# Shaping a nanobody against a Marinimicrobia deaminase

The target was a deaminase from a Marinimicrobia bacterium.

Target sequence: MTEKRNRVSWSEYFMNIAREVATRSTCDRKSVGAVIVRGKTILSTGYNGSIKGVEHCDDVGHEMENDHCVRTIHAEANAIVQAAKHGIRIEESEIYVTASPCYNCFKMIANSGINKIYFGEFYRDENVIELAKLLDIGLTDLSK

Starting nanobody, numbered sequentially rather than by an antibody scheme: EVQLVESGGGLVQAGGSLRLSCVASGISLEGHALAWYRQPPGNERDWVATIYFDKTKYADSVKGRFTVSRDNAKNTLYLQMNSLEPEDTATYYCWDMDAKIWGQGTLVTVSS

Co-folded model of the target and the binder:
């Protein structure tokens, strides 16, 4: 036996949890999950979905703008809102997202005081990358 | 129609100063991340400076000489360029990172 038990890294661990969170998504076009973490403690989670009390995209179809469904709330935003709803401080924390945050979600993450973003697919928005550099917000690609 | 229009370029001697303006119409610049880029003759467009609310960042080549600012009431982005060098000769463009719109550019020529 030349191999030890293979423990996932903490970043893989939290990204895998974010992927499991994504399985609850109410958007059939793309399932996204987000997990907010400080240290090794999960502070909040969120998945993309309809506003509470409004029909799901699966029931009424998508309303699209710039290749985004605007009828649903993004996973990142839902995780932040859930933390606010429960009075959980998320300043100086990290967020794990199974997708790459769009520009508007990135700004919301930045203004919430989250200072590290781990994302799980190729990041196509150069403006997010440049703004992260301006704001000293870490971006870490965990896509394979 | 949404437009960004730069002005204030021109011919200036080395050591001189210019102030560039970028005026937006059809959108508000408030809350947007904004940048200046420049394209020297025969070269690619290079980043110069970025502003987002009270945070600014500059390319090393212009740090200490150039100042980016904004006036939300006038819907205008500015670039104050001091201690100009011949290497600063370029067409200067403003860029709205939120709206993903370039201006038409204003030419700055610095003679030695």
């Amino acid at each position: 036996m030349t191999e030890k038990r293979n423990r996932v890294s903490w970043s893989e661990y939290f990204m895998n949890i974010a992927r499991e969170v994504a399985t609850r998504s109410t958007c059939d076009r793309k399932s996204v999950g987000a997990v907010i973490v400080r240290g090794k403690t999960i502070l909040s989670t969120g998945y993309n979905g309809s506003i509470k009390g409004v029909e799901h995209c699966d029931d009424v179809g998508h309303e699209m703008e710039n290749d985004h469904c605007v009828r649903t709330i993004h996973a990142e935003a839902n995780a932040i809102v859930q933390a606010a709803k429960h009075g959980i401080r998320i300043e100086e924390s990290e967020i794990y997202v199974t997708a790459s945050p769009c520009y508007n979600c990135f700004k919301m993450i930045a203004n919430s005081g989250i200072n590290k973003i781990y994302f799980g697919e190729f990041y196509r928005d150069e403006n997010v990358i440049e703004l992260a550099k301006l704001l000293d917000i870490g971006l870490t690609d965990l896509s394979k | 129609e949404v437009q960004l229009v730069e002005s204030g370029g021109g011919l200036v001697q080395a050591g001189g100063s210019l102030r560039l303006s970028c005026v937006a119409s059809g959108i508000s610049l408030e809350g947007h991340a904004l940048a200046w880029y420049r394209q020297p003759p025969g070269n690619e467009r290079d980043w110069v400076a970025t502003i987002y609310f009270d945070k600014t960042k500059y390319a090393d080549s212009v740090k200490g000489r150039f100042t980016v600012s904004r006036d939300n009431a006038k819907n205008t982005l500015y670039l104050q360029m001091n201690s100009l060098e011949p290497e600063d000769t370029a067409t200067y463009y403003c860029w709205d990172m939120d709206a993903k719109i370039w201006g038409q550019g204003t030419l700055v020529t610095v003679s030695s």

All structures and effects on binding described here are a prediction model's plausible guesses, not measurements.

## CDR1 and CDR2 against the target's helices

The first variant was Tyr52→Leu in CDR2, where the tyrosine lay against target Lys107, Leu131 and Leu135. Predicted binding was essentially unchanged, so the starting sequence remained the working design. Leucine retained target Lys107 and Leu135 but lost Leu131, while binder Gly31, Trp47 and Thr50 gained contacts and Lys55 and Met97 lost some. These changes may have cancelled out.

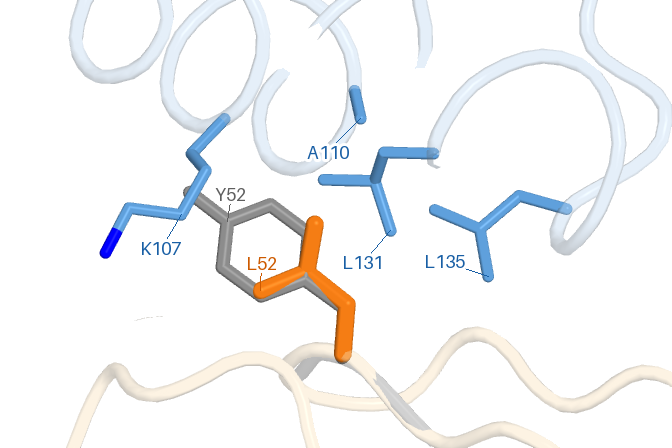
Tyr52→Leu (old side chain gray, new orange) near target Lys107, Leu131 and Leu135 (blue), with the old binder overlaid on the new pose. Here and below, any dashes link polar atoms that lie close in one sampled model; the description keeps to bonds found in a majority of the models.

Ser28→Thr changed a CDR1 residue with no consistent target contact. The variant came out level in the prediction and was not kept. Threonine also stayed clear of the target, so its extra methyl probably had nothing to act on.

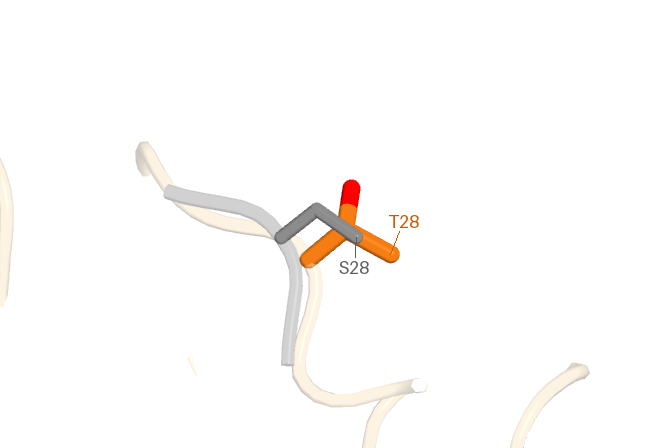
Ser28→Thr, with no target residue near enough to show.

Lys57→Asn replaced a CDR2 lysine that only grazed target Lys133 and Leu134. Predicted binding was stronger, and this became the working design. Asparagine hydrogen-bonded to the backbone of target Leu134 and nestled against Leu134 and Leu135. Binder Gly31 and Tyr37 gained hydrogen bonds to target Lys107 and Glu130, respectively, and binder Trp47 met target Leu134, although binder Tyr52 and Lys55 gave up some leucine contacts. A short, neutral amide probably suited the exposed backbone better than a long cation beside another lysine.

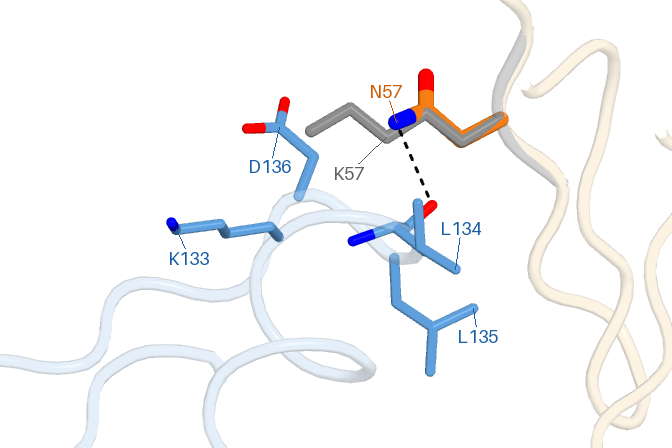
Lys57→Asn beside target Lys133, Leu134 and Leu135, with the old binder overlaid on the new pose.

In CDR1, Ala33→Lys altered a residue resting on target Leu131. The variant fell far behind the working design in the prediction. It could not be placed reliably on the target, plausibly because a long, charged side chain did not fit where a methyl had met a leucine.

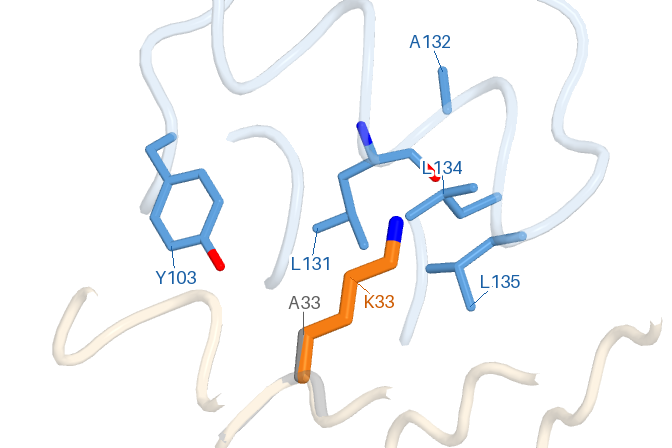
Ala33→Lys, superposed on the earlier pose, near target Tyr103, Leu131 and Leu135.

## CDR3 and the surface around target Lys107

Tyr52→Phe/Asp98→Tyr changed both CDR2 and CDR3. Binder Tyr52 now hydrogen-bonded to the backbone of target Lys107 and contacted Lys107, Ala110, Asn111 and Leu135. Binder Asp98 hydrogen-bonded to target Tyr103 and formed a salt bridge with Lys107. The pair underperformed badly in silico, with no dependable binding mode. Losing either the hydroxyl at 52 or the charge at 98 could have contributed, as could the added bulk.

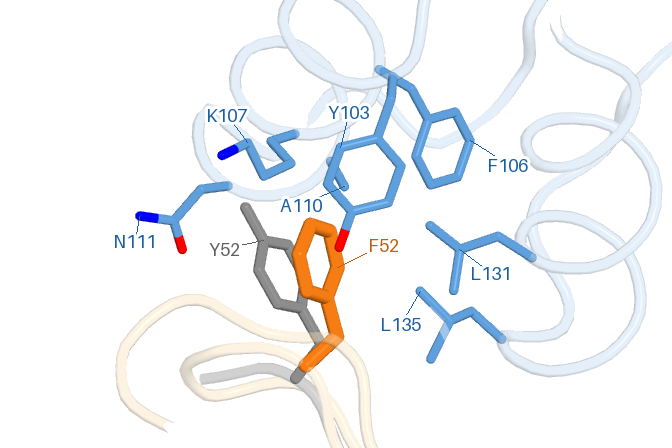
Tyr52→Phe among target Lys107, Ala110, Asn111 and Leu135.

Met97→Leu exchanged a CDR3 side chain lying across target Glu130, Leu131 and Leu134. Predicted binding held steady, and methionine stayed. Leucine lost the glutamate contact but kept both target leucines, suggesting that hydrophobic packing was what mattered here.

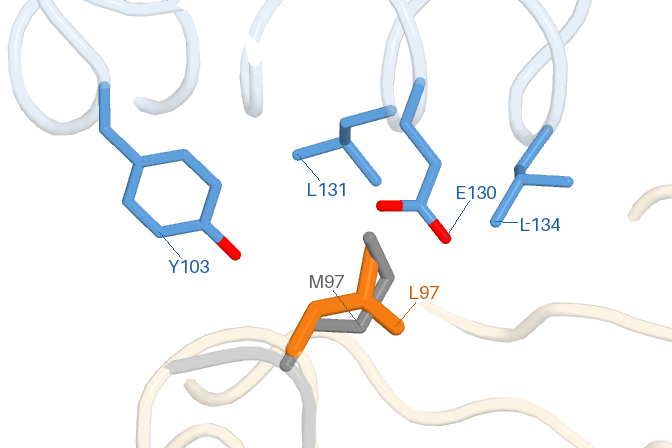
Met97→Leu beside target Glu130, Leu131 and Leu134.

Further along CDR3, Lys100→Ile replaced a residue that merely brushed target Asn127. Predicted binding was much weaker, and no convincing complex emerged. That faint contact did not explain so large a loss.

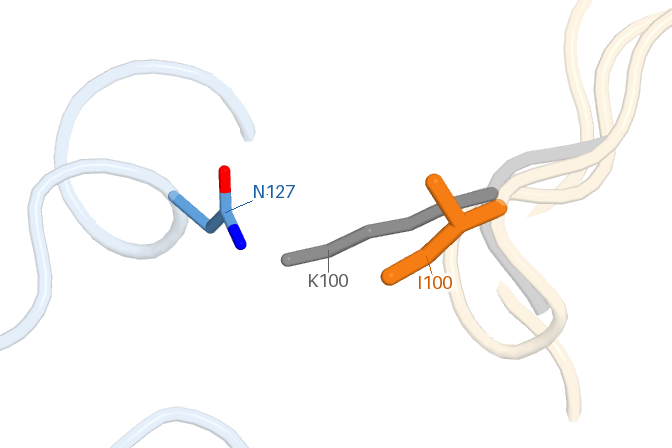
Lys100→Ile, superposed on the earlier pose, near target Asn127.

Tyr52→Arg/Asp98→Glu replaced the tyrosine bonded to the backbone of target Lys107 and the aspartate linking target Tyr103 and Lys107. The variant came out far behind in the prediction, its placement uncertain. Arginine may have been repelled by the target lysine, or the longer glutamate may have misplaced its carboxylate; the pair could not separate these possibilities.

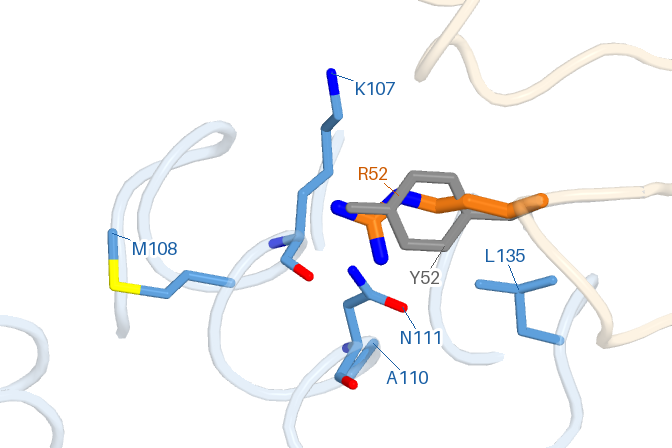
Tyr52→Arg, superposed on the earlier pose, near target Lys107, Asn111 and Leu135.

## CDR2 at the end of the target's helix

Lys55→Phe altered a CDR2 residue that leaned on target Ala110 and Ile137. It underperformed the working design by a wide margin in silico and found no well-defined orientation. Although both neighbours were nonpolar, the site may have needed a flexible chain that could leave its tip in solvent, rather than a rigid ring.

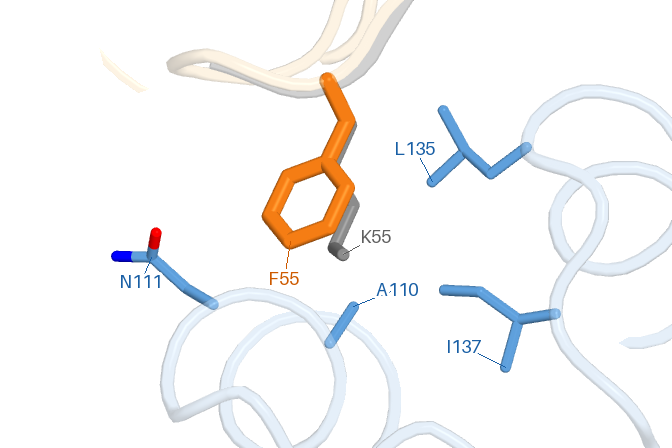
Lys55→Phe, superposed on the earlier pose, near target Ala110 and Ile137.

Asn57→Asp put a carboxylate in place of the amide that bonded to the backbone of target Leu134 and touched Leu135. Predicted binding weakened sharply. The nanobody shifted, and the aspartate formed a salt bridge with target Lys133, but the original contacts at 57 vanished, along with the hydrogen bonds from binder Gly31 and Tyr37. An aspartate side chain cannot donate a hydrogen bond to a backbone carbonyl, and the new ion pair apparently did not compensate.

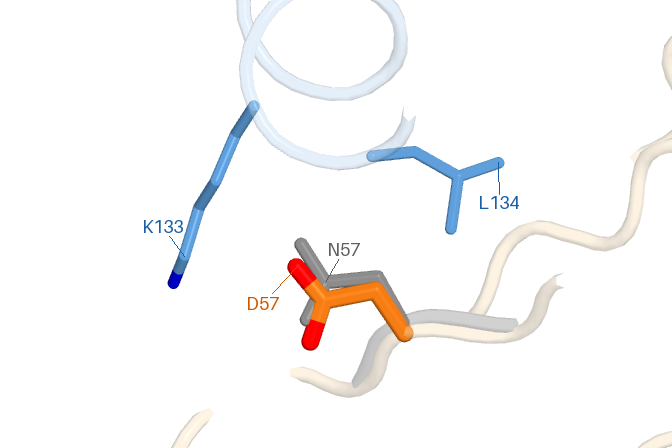
Asn57→Asp beside target Lys133 and Leu134, with the old binder overlaid on the new pose.

Asn57→Ser offered a small hydroxyl to the same target Leu134 and Leu135 site. This variant also trailed far behind in the prediction, without a trustworthy pose. Serine can donate a hydrogen bond, but may have been too short to reproduce asparagine's reach and packing.

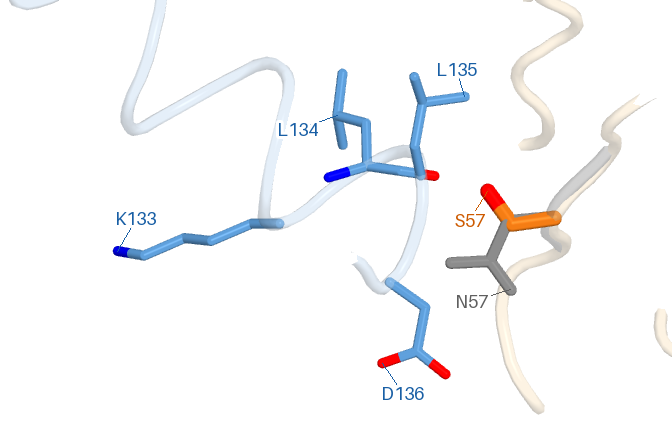
Asn57→Ser, superposed on the earlier pose, near target Leu134 and Leu135.

## The loops facing target Tyr103, Lys107 and Asn111

Asp98→Gly removed the CDR3 side chain that engaged target Tyr103 and Lys107. Predicted binding was far weaker, and the complex was no longer well defined. This single mutation pointed to the importance of the aspartate's hydrogen bond and salt bridge, though glycine may also have loosened the loop.

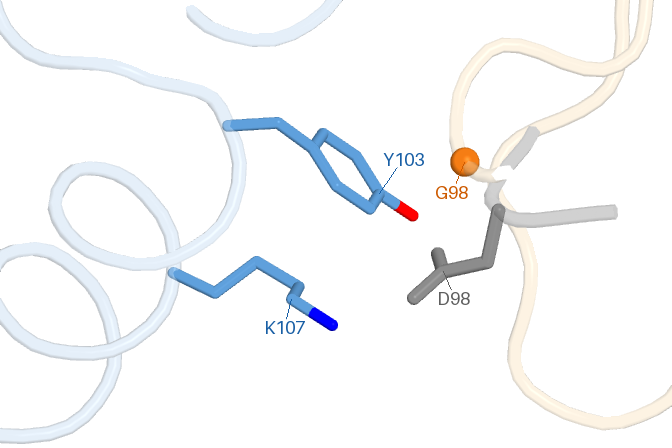
Asp98→Gly beside target Tyr103 and Lys107.

Phe53→Glu replaced a CDR2 ring resting against target Asn111. The variant underperformed heavily in silico. Glutamate found no lasting partner, and the nanobody moved, gaining some packing elsewhere but losing its Gly31 and Tyr37 hydrogen bonds. The ring had probably helped seat the loop in a way that a well-solvated carboxylate could not.

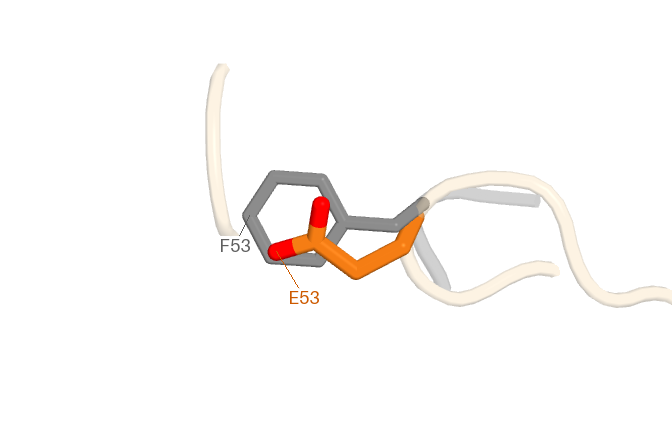
Phe53→Glu, with the old binder overlaid on the new pose and no target residue near enough to show.

Glu30→Ile/Tyr52→Leu combined a CDR1 position lacking steady contacts with the tyrosine spanning target Lys107, Ala110, Asn111 and Leu135. The pair came out ahead in the prediction and joined Asn57 in the working design. Binder Ile30 made no regular contact, Leu52 kept only its packing against target Lys107 and Leu135, and binder Phe53 now reached that lysine too. The hydrogen bond from binder Tyr37 to target Glu130 was lost. These contacts did not clearly explain the gain, and neither mutation could take the credit: Tyr52→Leu alone had been neutral, but before Asn57 was present.

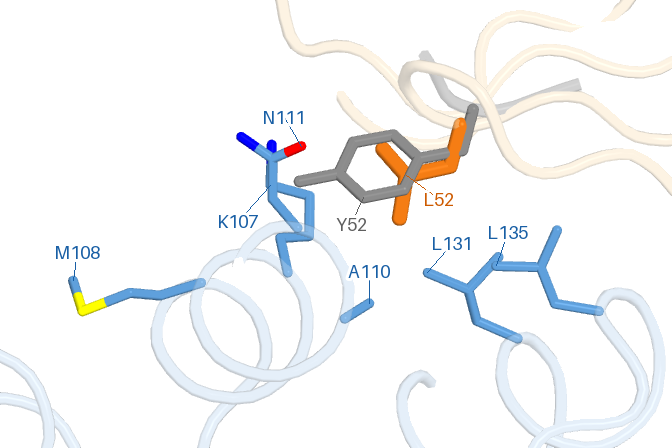
Tyr52→Leu among target Lys107, Ala110, Asn111 and Leu135.

Phe53→Leu/Asp98→Thr changed the ring now touching target Lys107 and Asn111, and the aspartate bridging target Tyr103 and Lys107. Predicted binding was much weaker than for the new working design. Leucine kept target Asn111 and threonine still hydrogen-bonded to target Tyr103, but both lost Lys107. The missing salt bridge was a likely contributor, consistent with Asp98→Gly, although losing the ring may also have mattered.

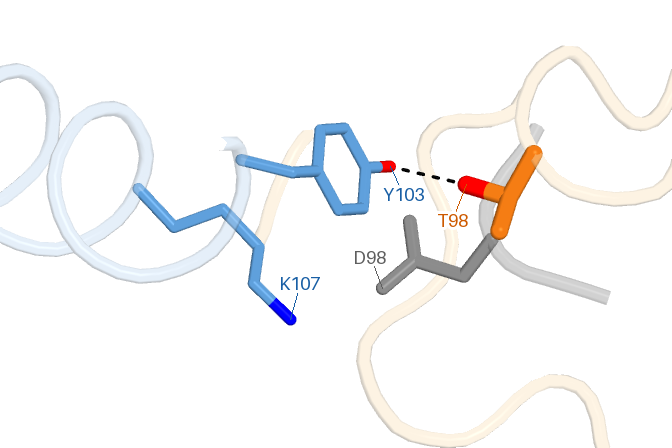
Asp98→Thr beside target Tyr103 and Lys107.

## The backbone of target Leu134

Asn57→Tyr introduced an aromatic ring where asparagine bonded to the backbone of target Leu134 and sat against Leu134 and Leu135. The variant finished far behind in the prediction, with no credible docking arrangement. Tyrosine was probably too large, with its hydroxyl too distant to replace the amide.

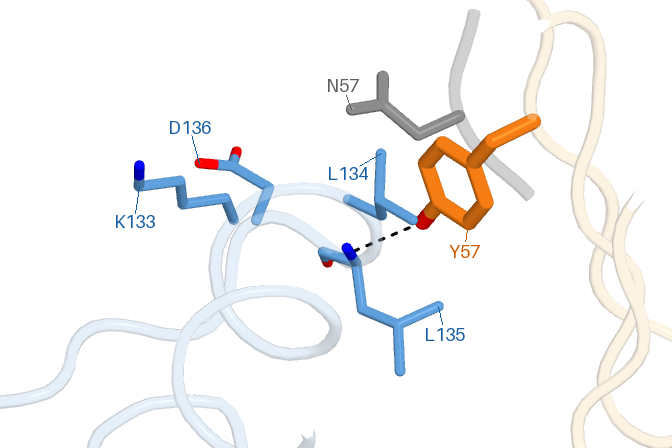
Asn57→Tyr beside target Lys133, Leu134, Leu135 and Asp136.

## The whole interface

The best design carried Glu30→Ile/Tyr52→Leu/Lys57→Asn. It far outperformed the starting nanobody in silico, although its interface was predicted with only moderate confidence.

Final sequence: EVQLVESGGGLVQAGGSLRLSCVASGISLIGHALAWYRQPPGNERDWVATILFDKTNYADSVKGRFTVSRDNAKNTLYLQMNSLEPEDTATYYCWDMDAKIWGQGTLVTVSS

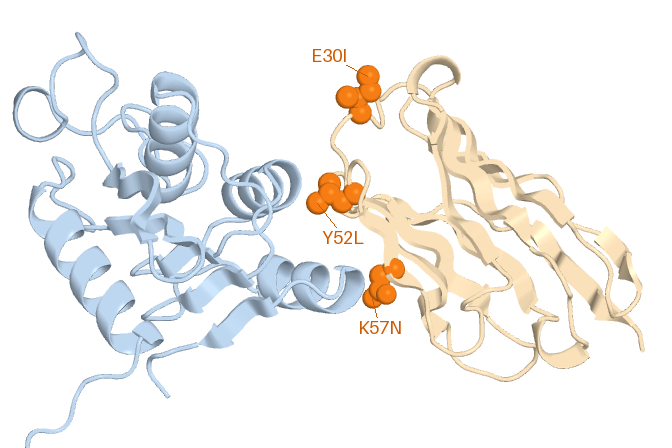
The final complex, with the target pale blue, the binder pale orange and the mutated side chains as orange spheres.

The predictions favored a binder that covered target Leu131, Leu134 and Leu135, with polar anchors on either side. One anchor was binder Asn57, a compact amide reaching the backbone of target Leu134; lysine, aspartate, serine and tyrosine all fared worse. The other was binder Asp98, a short carboxylate engaging target Tyr103 and Lys107. Every variant lacking it fell far behind, though only glycine was tested alone.

Between the anchors, the favored binder side chains were largely nonpolar: small Ala33, leucine or tyrosine at 52, and methionine or leucine at 97, supported by Trp47 and Thr50. Binder Phe53 and the Gly31 backbone also held target Lys107. Binder Ile30 accompanied Leu52 in the best design without a clear role of its own.

The predictions argued against introducing charge at binder positions 33 and 53, and against the hydrophobic replacements tried for Lys55 and Lys100. They also favored keeping the backbone hydrogen bond at 57 over trading it for a salt bridge.